The target is isoprenylcysteine carboxyl methyltransferase from Acidobacteriota.

Target sequence: MDSSSPREWNNALWVLFGLYWLVSALNRKKTKRRETWGQRFIYTLPLVAAAELLVRPEARYGWLGARFVPADPTVEWAGVLLTAAGVAVAFWARWHLGANWSGVVTLKEGHELIRTGPYRNIRHPIYTGILLALLGTVLATGEVRGLLAVAVAWLSFYWKARREESFLSQEFGEKFAAHAKQTGMFLPKFANG

Starting minibinder sequence: SAEEIRAEIVHILIKLQLSVQYYAPKKFDHHGDDDDDDEEEEEELDFIADILEPLILVVAAMQ

Predicted complex (target, then binder):
Amino acid sequence: MDSSSPREWNNALWVLFGLYWLVSALNRKKTKRRETWGQRFIYTLPLVAAAELLVRPEARYGWLGARFVPADPTVEWAGVLLTAAGVAVAFWARWHLGANWSGVVTLKEGHELIRTGPYRNIRHPIYTGILLALLGTVLATGEVRGLLAVAVAWLSFYWKARREESFLSQEFGEKFAAHAKQTGMFLPKFANG
Amino acid sequence: SAEEIRAEIVHILIKLQLSVQYYAPKKFDHHGDDDDDDEEEEEELDFIADILEPLILVVAAMQ
């Protein structure tokens, strides 16, 4: 039976992610506070670099184009499953975050400190989901440049998360501080202490 | 080819995102915070930026 489907399934998962995000963006709260437009470059430029690593033919030069896994359908499907898991986590988190979500670092009017669903253990589960989906995609393609792109995307999300936590800390004070002690930034924290 | 088209789409989206981020500081951050047409324009640019970032990722990640 033909196994060329891993690529098609992985693309479908990203299309589903994109469609959900576009539709969800229409249901947003009015902005209460936002970072300056200039400060957005701190996390946008690494994200751009990650995207360029994934799309430019020049990014395959030398060792960047080498493979880090066998070109094997089992590995490709494992990548697709990881992408699916990442998208599922992102959808789950986006659903619990609701109208409070913003793709850029802002604080919306009536913003609530969400602590349900994946937010019980992870402060930024949407970024976790996206990073998992990228890692799954990179595993399915198998090129070293993809690993570098995931690392650079992680840096982008790290700085963006740091900015978001600054806004949340200022708005929610002690509530956010208590929540942060019981959660991980991108990985779940289960050991309370 | 499809790979070349994908790369061009990603590059167009990146240019749009960076243009929004470059142009907005010259128009809004200098003017400060007020309640007229500038606030509505800034909200529209935030909406555009909210769409462009995930779209860049989606197109870049597709094979």
């Amino acid at each position: 039976m033909d196994s060329s489907s891993p690529r098609e399934w992985n693309n479908a998962l990203w299309v589903l992610f994109g469609l959900y995000w576009l539709v969800s963006a229409l249901n947003r709260k009015k902005t209460k506070r936002r970072e300056t437009w200039g400060q957005r470059f701190i996390y946008t430029l690494p994200l751009v670099a990650a995207a360029e690593l994934l799309v430019r033919p020049e990014a395959r030069y030398g060792w960047l184009g080498a493979r880090f896994v066998p070109a094997d359908p089992t590995v490709e499907w494992a990548g697709v499953l990881l992408t699916a898991a990442g998208v599922a986590v992102a959808f789950w988190a986006r659903w619990h975050l609701g109208a409070n979500w913003s793709g850029v670092v802002t604080l919306k009017e009536g913003h609530e400190l969400i602590r349900t669903g994946p937010y019980r253990n992870i402060r930024h589960p949407i970024y976790t989901g996206i990073l998992l989906a990228l890692l799954g995609t990179v595993l399915a393609t198998g090129e070293v440049r993809g690993l570098l792109a995931v690392a650079v995307a992680w840096l982008s999300f790290y700085w963006k998360a740091r900015r978001e936590e600054s806004f949340l800390s200022q708005e929610f004070g002690e509530k956010f501080a208590a929540h942060a002690k019981q959660t991980g930034m991108f990985l779940p924290k289960f050991a309370n202490g | 080819s499809a790979e070349e088209i994908r790369a061009e789409i990603v590059h167009i989206l990146i240019k749009l995102q960076l243009s929004v981020q470059y142009y907005a500081p010259k128009k809004f951050d200098h003017h400060g915070d007020d309640d007229d047409d500038d606030e509505e324009e800034e909200e529209e640019l935030d909406f555009i930026a909210d769409i462009l970032e995930p779209l860049i990722l989606v197109v870049a990640a597709m094979q």

All structures here are modeled, and every effect on binding is a prediction rather than a measurement.

## Variant 1: position 29

The first replacement is D to Q at position 29, a binder loop residue with no lasting target contact. Compared with the parent, meaning the best design so far, the predicted binding outcome is a wash. Q29 also finds no partner, which probably makes losing the charge immaterial, and the parent is kept.

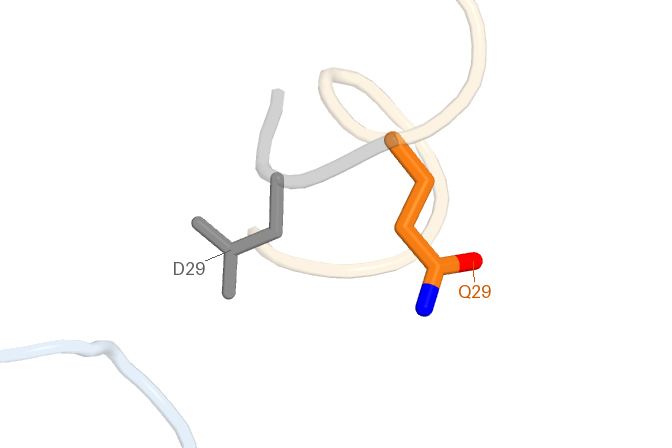
D to Q at position 29, with the old side chain (gray) superposed on the new (orange) and no target residue (blue in other close-ups) near enough to draw. In every panel, a dashed line is a polar contact in that particular model; the text goes by what most predictions agree on, which may be fewer bonds.

## Variant 2: position 49

A to S at position 49 adds a hydroxyl to a second-helix residue that grazes target W37 and R40. The prediction flags this as possibly neutral for affinity, and A49 stays. S49 brushes target V104, while binder E39 gains a salt bridge to target R34 without evident benefit.

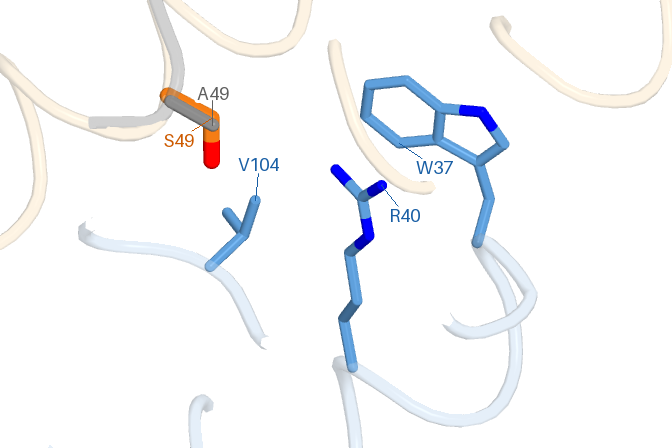
A to S at position 49, with target W37, R40 and V104.

## Variant 3: position 42

E to A at position 42 shortens a second-helix side chain that lies against target R34 and W37, making a salt bridge and a hydrogen bond, respectively. Calculations indicate that the replacement is neutral toward complex formation, so it is set aside. A42 only skims both residues, but binder E39 now pairs with R34 and may compensate.

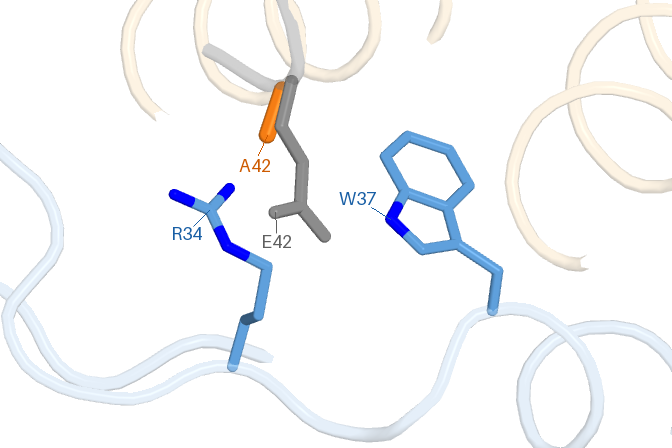
E to A at position 42, with target R34 and W37.

## Variant 4: position 62

M to L at position 62 alters the binder's tail, where methionine rests on target N11 and V15. Predicted binding is level with the parent, which is retained. L62 keeps only N11, suggesting that the V15 contact contributes little.

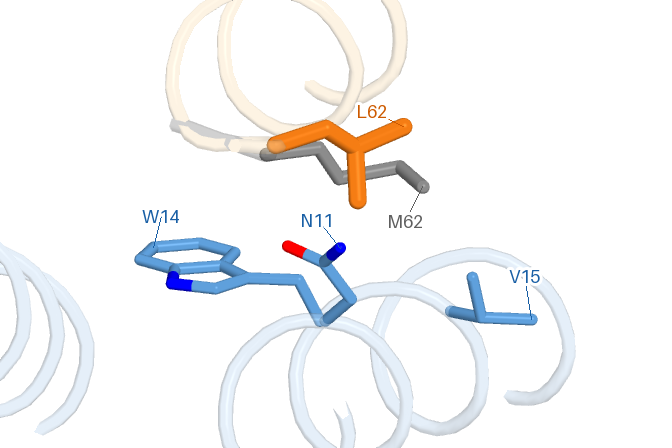
M to L at position 62, with target N11, W14 and V15.

## Variant 5: position 60

A to F at position 60 enlarges a residue late in the second helix that sits against target A51 and L54. The model flags a possible affinity loss, and A60 is kept. F60 holds both contacts and adds target L47, but binder L57 trades L47 for target W14 and I130, and binder I14 loses target E52. The ring appears to gain its contact by displacing others.

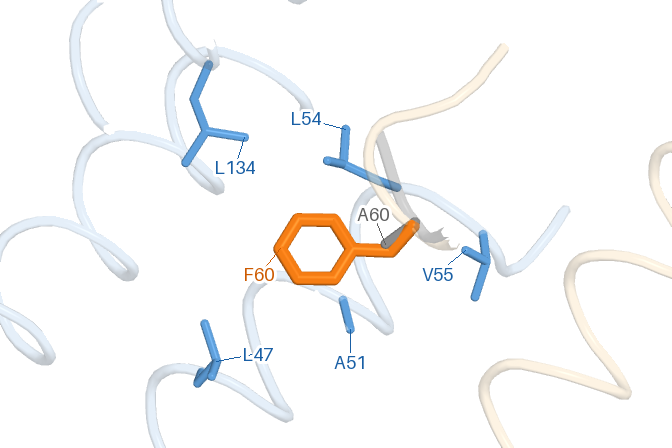
A to F at position 60, with target L47, A51, L54, V55 and L134.

## Variant 6: position 22

Y to K at position 22 replaces a first-helix ring in glancing contact with target F41. Calculations show complex formation to be about as favorable as before, and the parent stands. K22 is similarly peripheral, which may explain the tolerance; a new contact between binder D29 and target W37 brings no clear advantage.

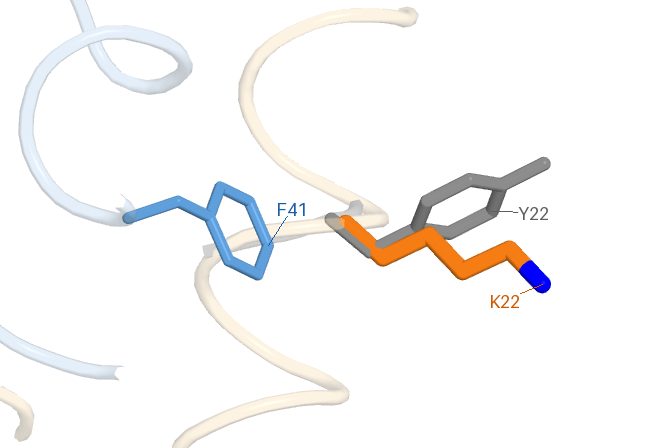
Y to K at position 22, with target F41.

## Variant 7: position 29

D to M at position 29 substitutes a hydrophobic side chain for the unengaged loop aspartate. Against the parent, the expected binding outcome is a draw, so D29 remains. Like glutamine, methionine makes no sustained contact, apparently lying too far from the target.

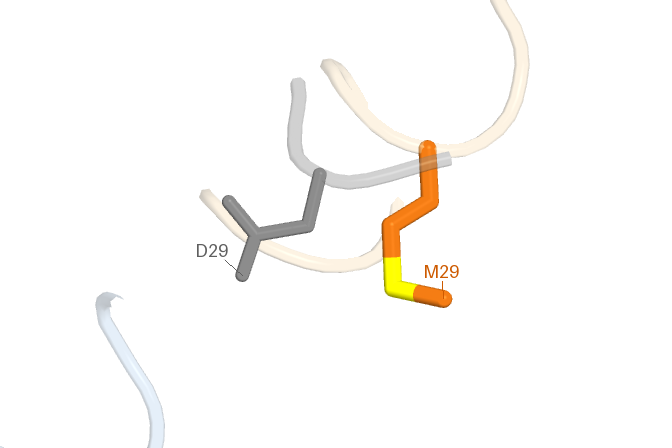
D to M at position 29, with the old binder superposed on the new pose and no target residue near enough to draw.

## Variant 8: position 57

L to K at position 57 puts a charge where the second helix meets target L47 and F157. The prediction flags a potentially large affinity loss, and the variant is discarded. It cannot be placed reliably on the target, so its contacts are unknown. A likely cause is the cost of stripping water from lysine among nonpolar neighbors.

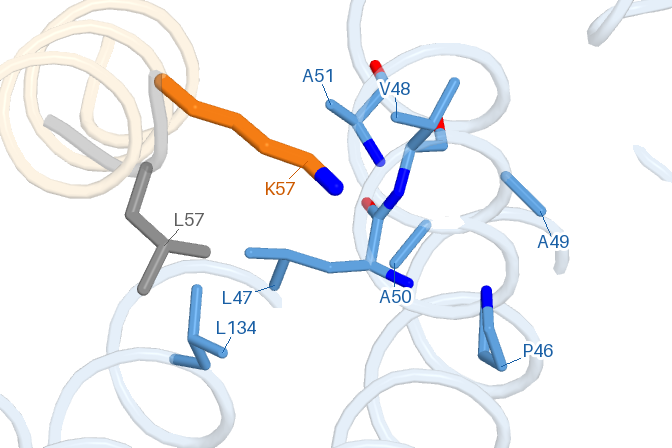
L to K at position 57, superposed on the parent's pose, with target P46 through A51 and L134.

## Variant 9: position 3

E to K at position 3 reverses the charge of a first-helix residue paired with target R60. Calculations indicate little effect on complex formation, and E3 stays. K3 has no persistent contact, implying that the salt bridge is dispensable, as solvent-exposed ion pairs often are.

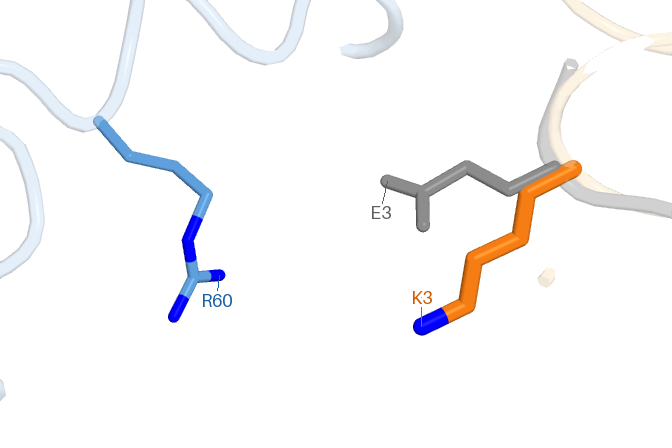
E to K at position 3, with target R60.

## Variant 10: position 60

A to L at position 60 substitutes a branched side chain for the methyl group touching target A51 and L54. Relative to the parent, the predicted binding outcome is a loss, so alanine is retained. L60 touches the same residues, but binder I14 loses target E52 and binder E42 loses its hold on target W37. New contacts from binder E43 to target R28 and binder L57 to target I130 do not compensate. As with phenylalanine, extra bulk probably shifts how the helices sit.

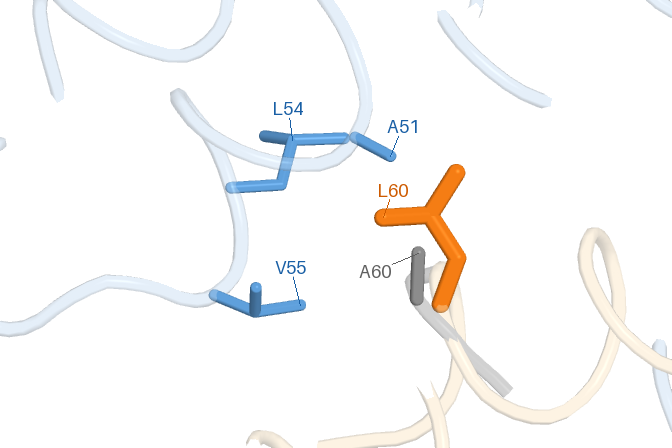
A to L at position 60, with target A51, L54 and V55.

## Variant 11: position 14

I to N at position 14 introduces a polar amide where the first helix leans on target V48 and E52. The model flags a possibly severe drop in affinity, and I14 is kept. No dependable bound arrangement emerges. Asparagine plausibly sacrifices nonpolar packing and may also destabilize the helix.

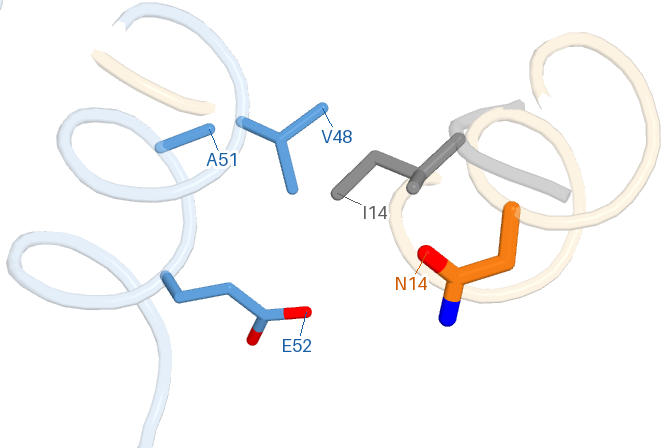
I to N at position 14, superposed on the parent's pose, with target V48, A51 and E52.

## Variant 12: position 47

F to H at position 47 changes a second-helix ring lying against target A25, L26 and R28. Calculations indicate that the replacement favors complex formation, and this variant becomes the parent. H47 keeps target A25, while binder I51 moves from target L22 to A25, and binder L55 and V58 gain target L22 and G18, respectively. The smaller, more polar ring may suit the edge of the target's basic loop and let the helix settle closer.

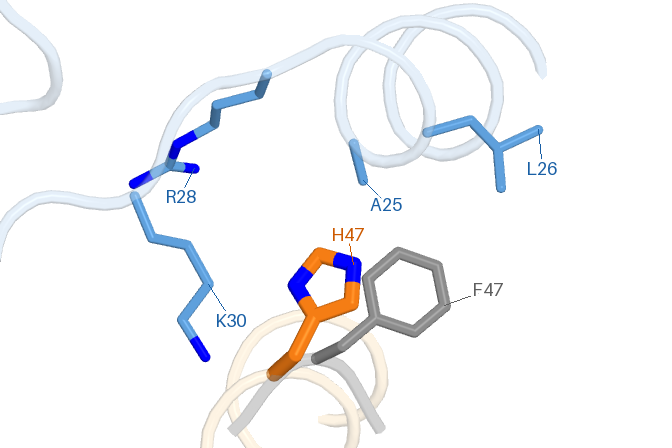
F to H at position 47, with target A25, L26, R28 and K30.

## Variant 13: position 25

P to A at position 25 removes a proline that contacts target W37 from the end of the first helix. Against the H47 parent, the predicted binding outcome is a gain, and both replacements are carried forward. Binder A25 still meets W37, now joined by binder Q21, while binder D29 contacts target T36 and hydrogen-bonds to the W37 backbone. Relieving proline's backbone constraint probably lets the adjoining loop approach the target.

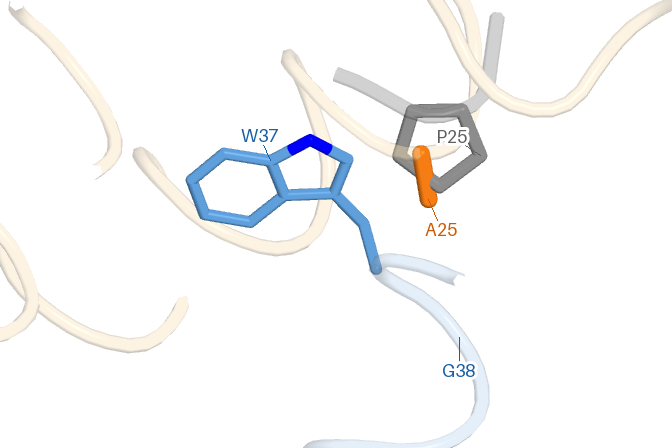
P to A at position 25, with target W37 and G38.

## Variant 14: position 3

E to Q at position 3 neutralizes the binder's salt-bridge partner for target R60. The prediction flags this as possibly inconsequential for affinity, and the parent is unchanged. Q3 makes no stable contact, again suggesting a dispensable ion pair. Binder D46 also loses a salt bridge to target R33 at no apparent cost.

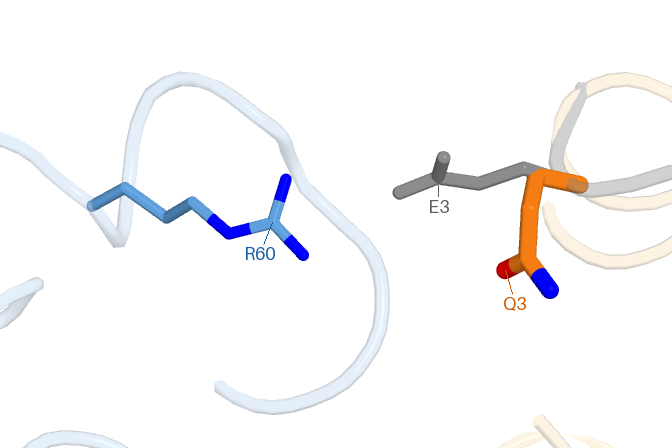
E to Q at position 3, with target R60.

## Variant 15: position 63

Q to H at position 63 changes the binder's C-terminal residue, which touches target R7 and T141 and makes a backbone hydrogen bond with target N11. Calculations find complex formation neither helped nor hindered, so Q63 remains. H63 preserves these interactions and adds target N10, a contact that may count for little at a mobile chain end.

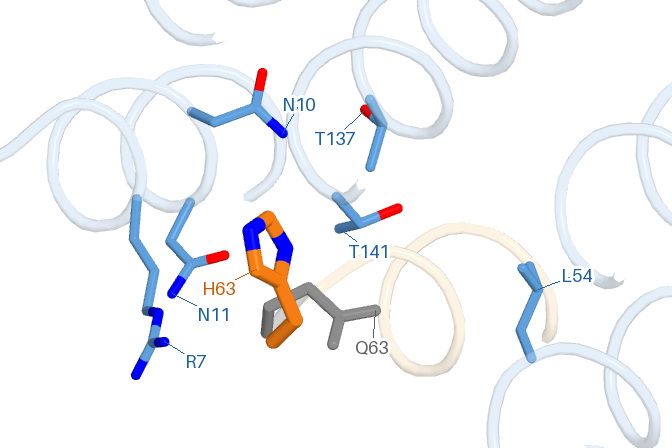
Q to H at position 63, with target R7, N10, N11, L54, T137 and T141.

## What the predictions favor

The best design combines F to H at position 47 with P to A at position 25. It is predicted to bind far better than the starting design, and its interface is modeled with confidence.

Final sequence: SAEEIRAEIVHILIKLQLSVQYYAAKKFDHHGDDDDDDEEEEEELDHIADILEPLILVVAAMQ

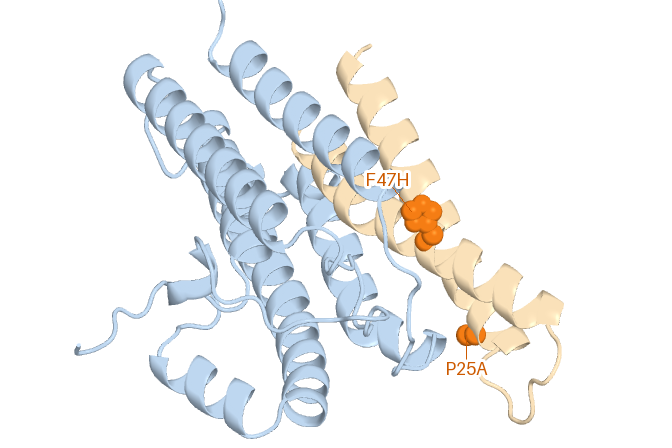
The final complex, with the target in pale blue, the binder in pale orange and the replaced side chains as orange spheres.

The predictions favor hydrophobic side chains at binder positions 14 and 57, with I14 against target V48 and E52, and L57 against target L47 and F157. Asparagine at the former and lysine at the latter give the largest predicted losses. Position 60 is best kept small, since both leucine and phenylalanine fare worse than alanine.

Histidine is preferred to phenylalanine at position 47, and in the final model it hydrogen-bonds to target R28. Alanine is preferred to proline at position 25, where both binder helices and their connecting loop gather around target W37. Binder D29 now hydrogen-bonds to the backbone of target W37 and G38, so its earlier tolerance of replacement may no longer hold.

Acidic residues along the second helix complement target R28, K30, R33, R40 and K160, although these pairs are not tested by direct replacement. The salt bridges from binder E3 and E42 appear individually dispensable, and positions 22, 49, 62 and 63 tolerate the replacements tried. Overall, the predictions favor preserving the nonpolar anchors and avoiding bulk at position 60, while refining the fit near target W37 and R28.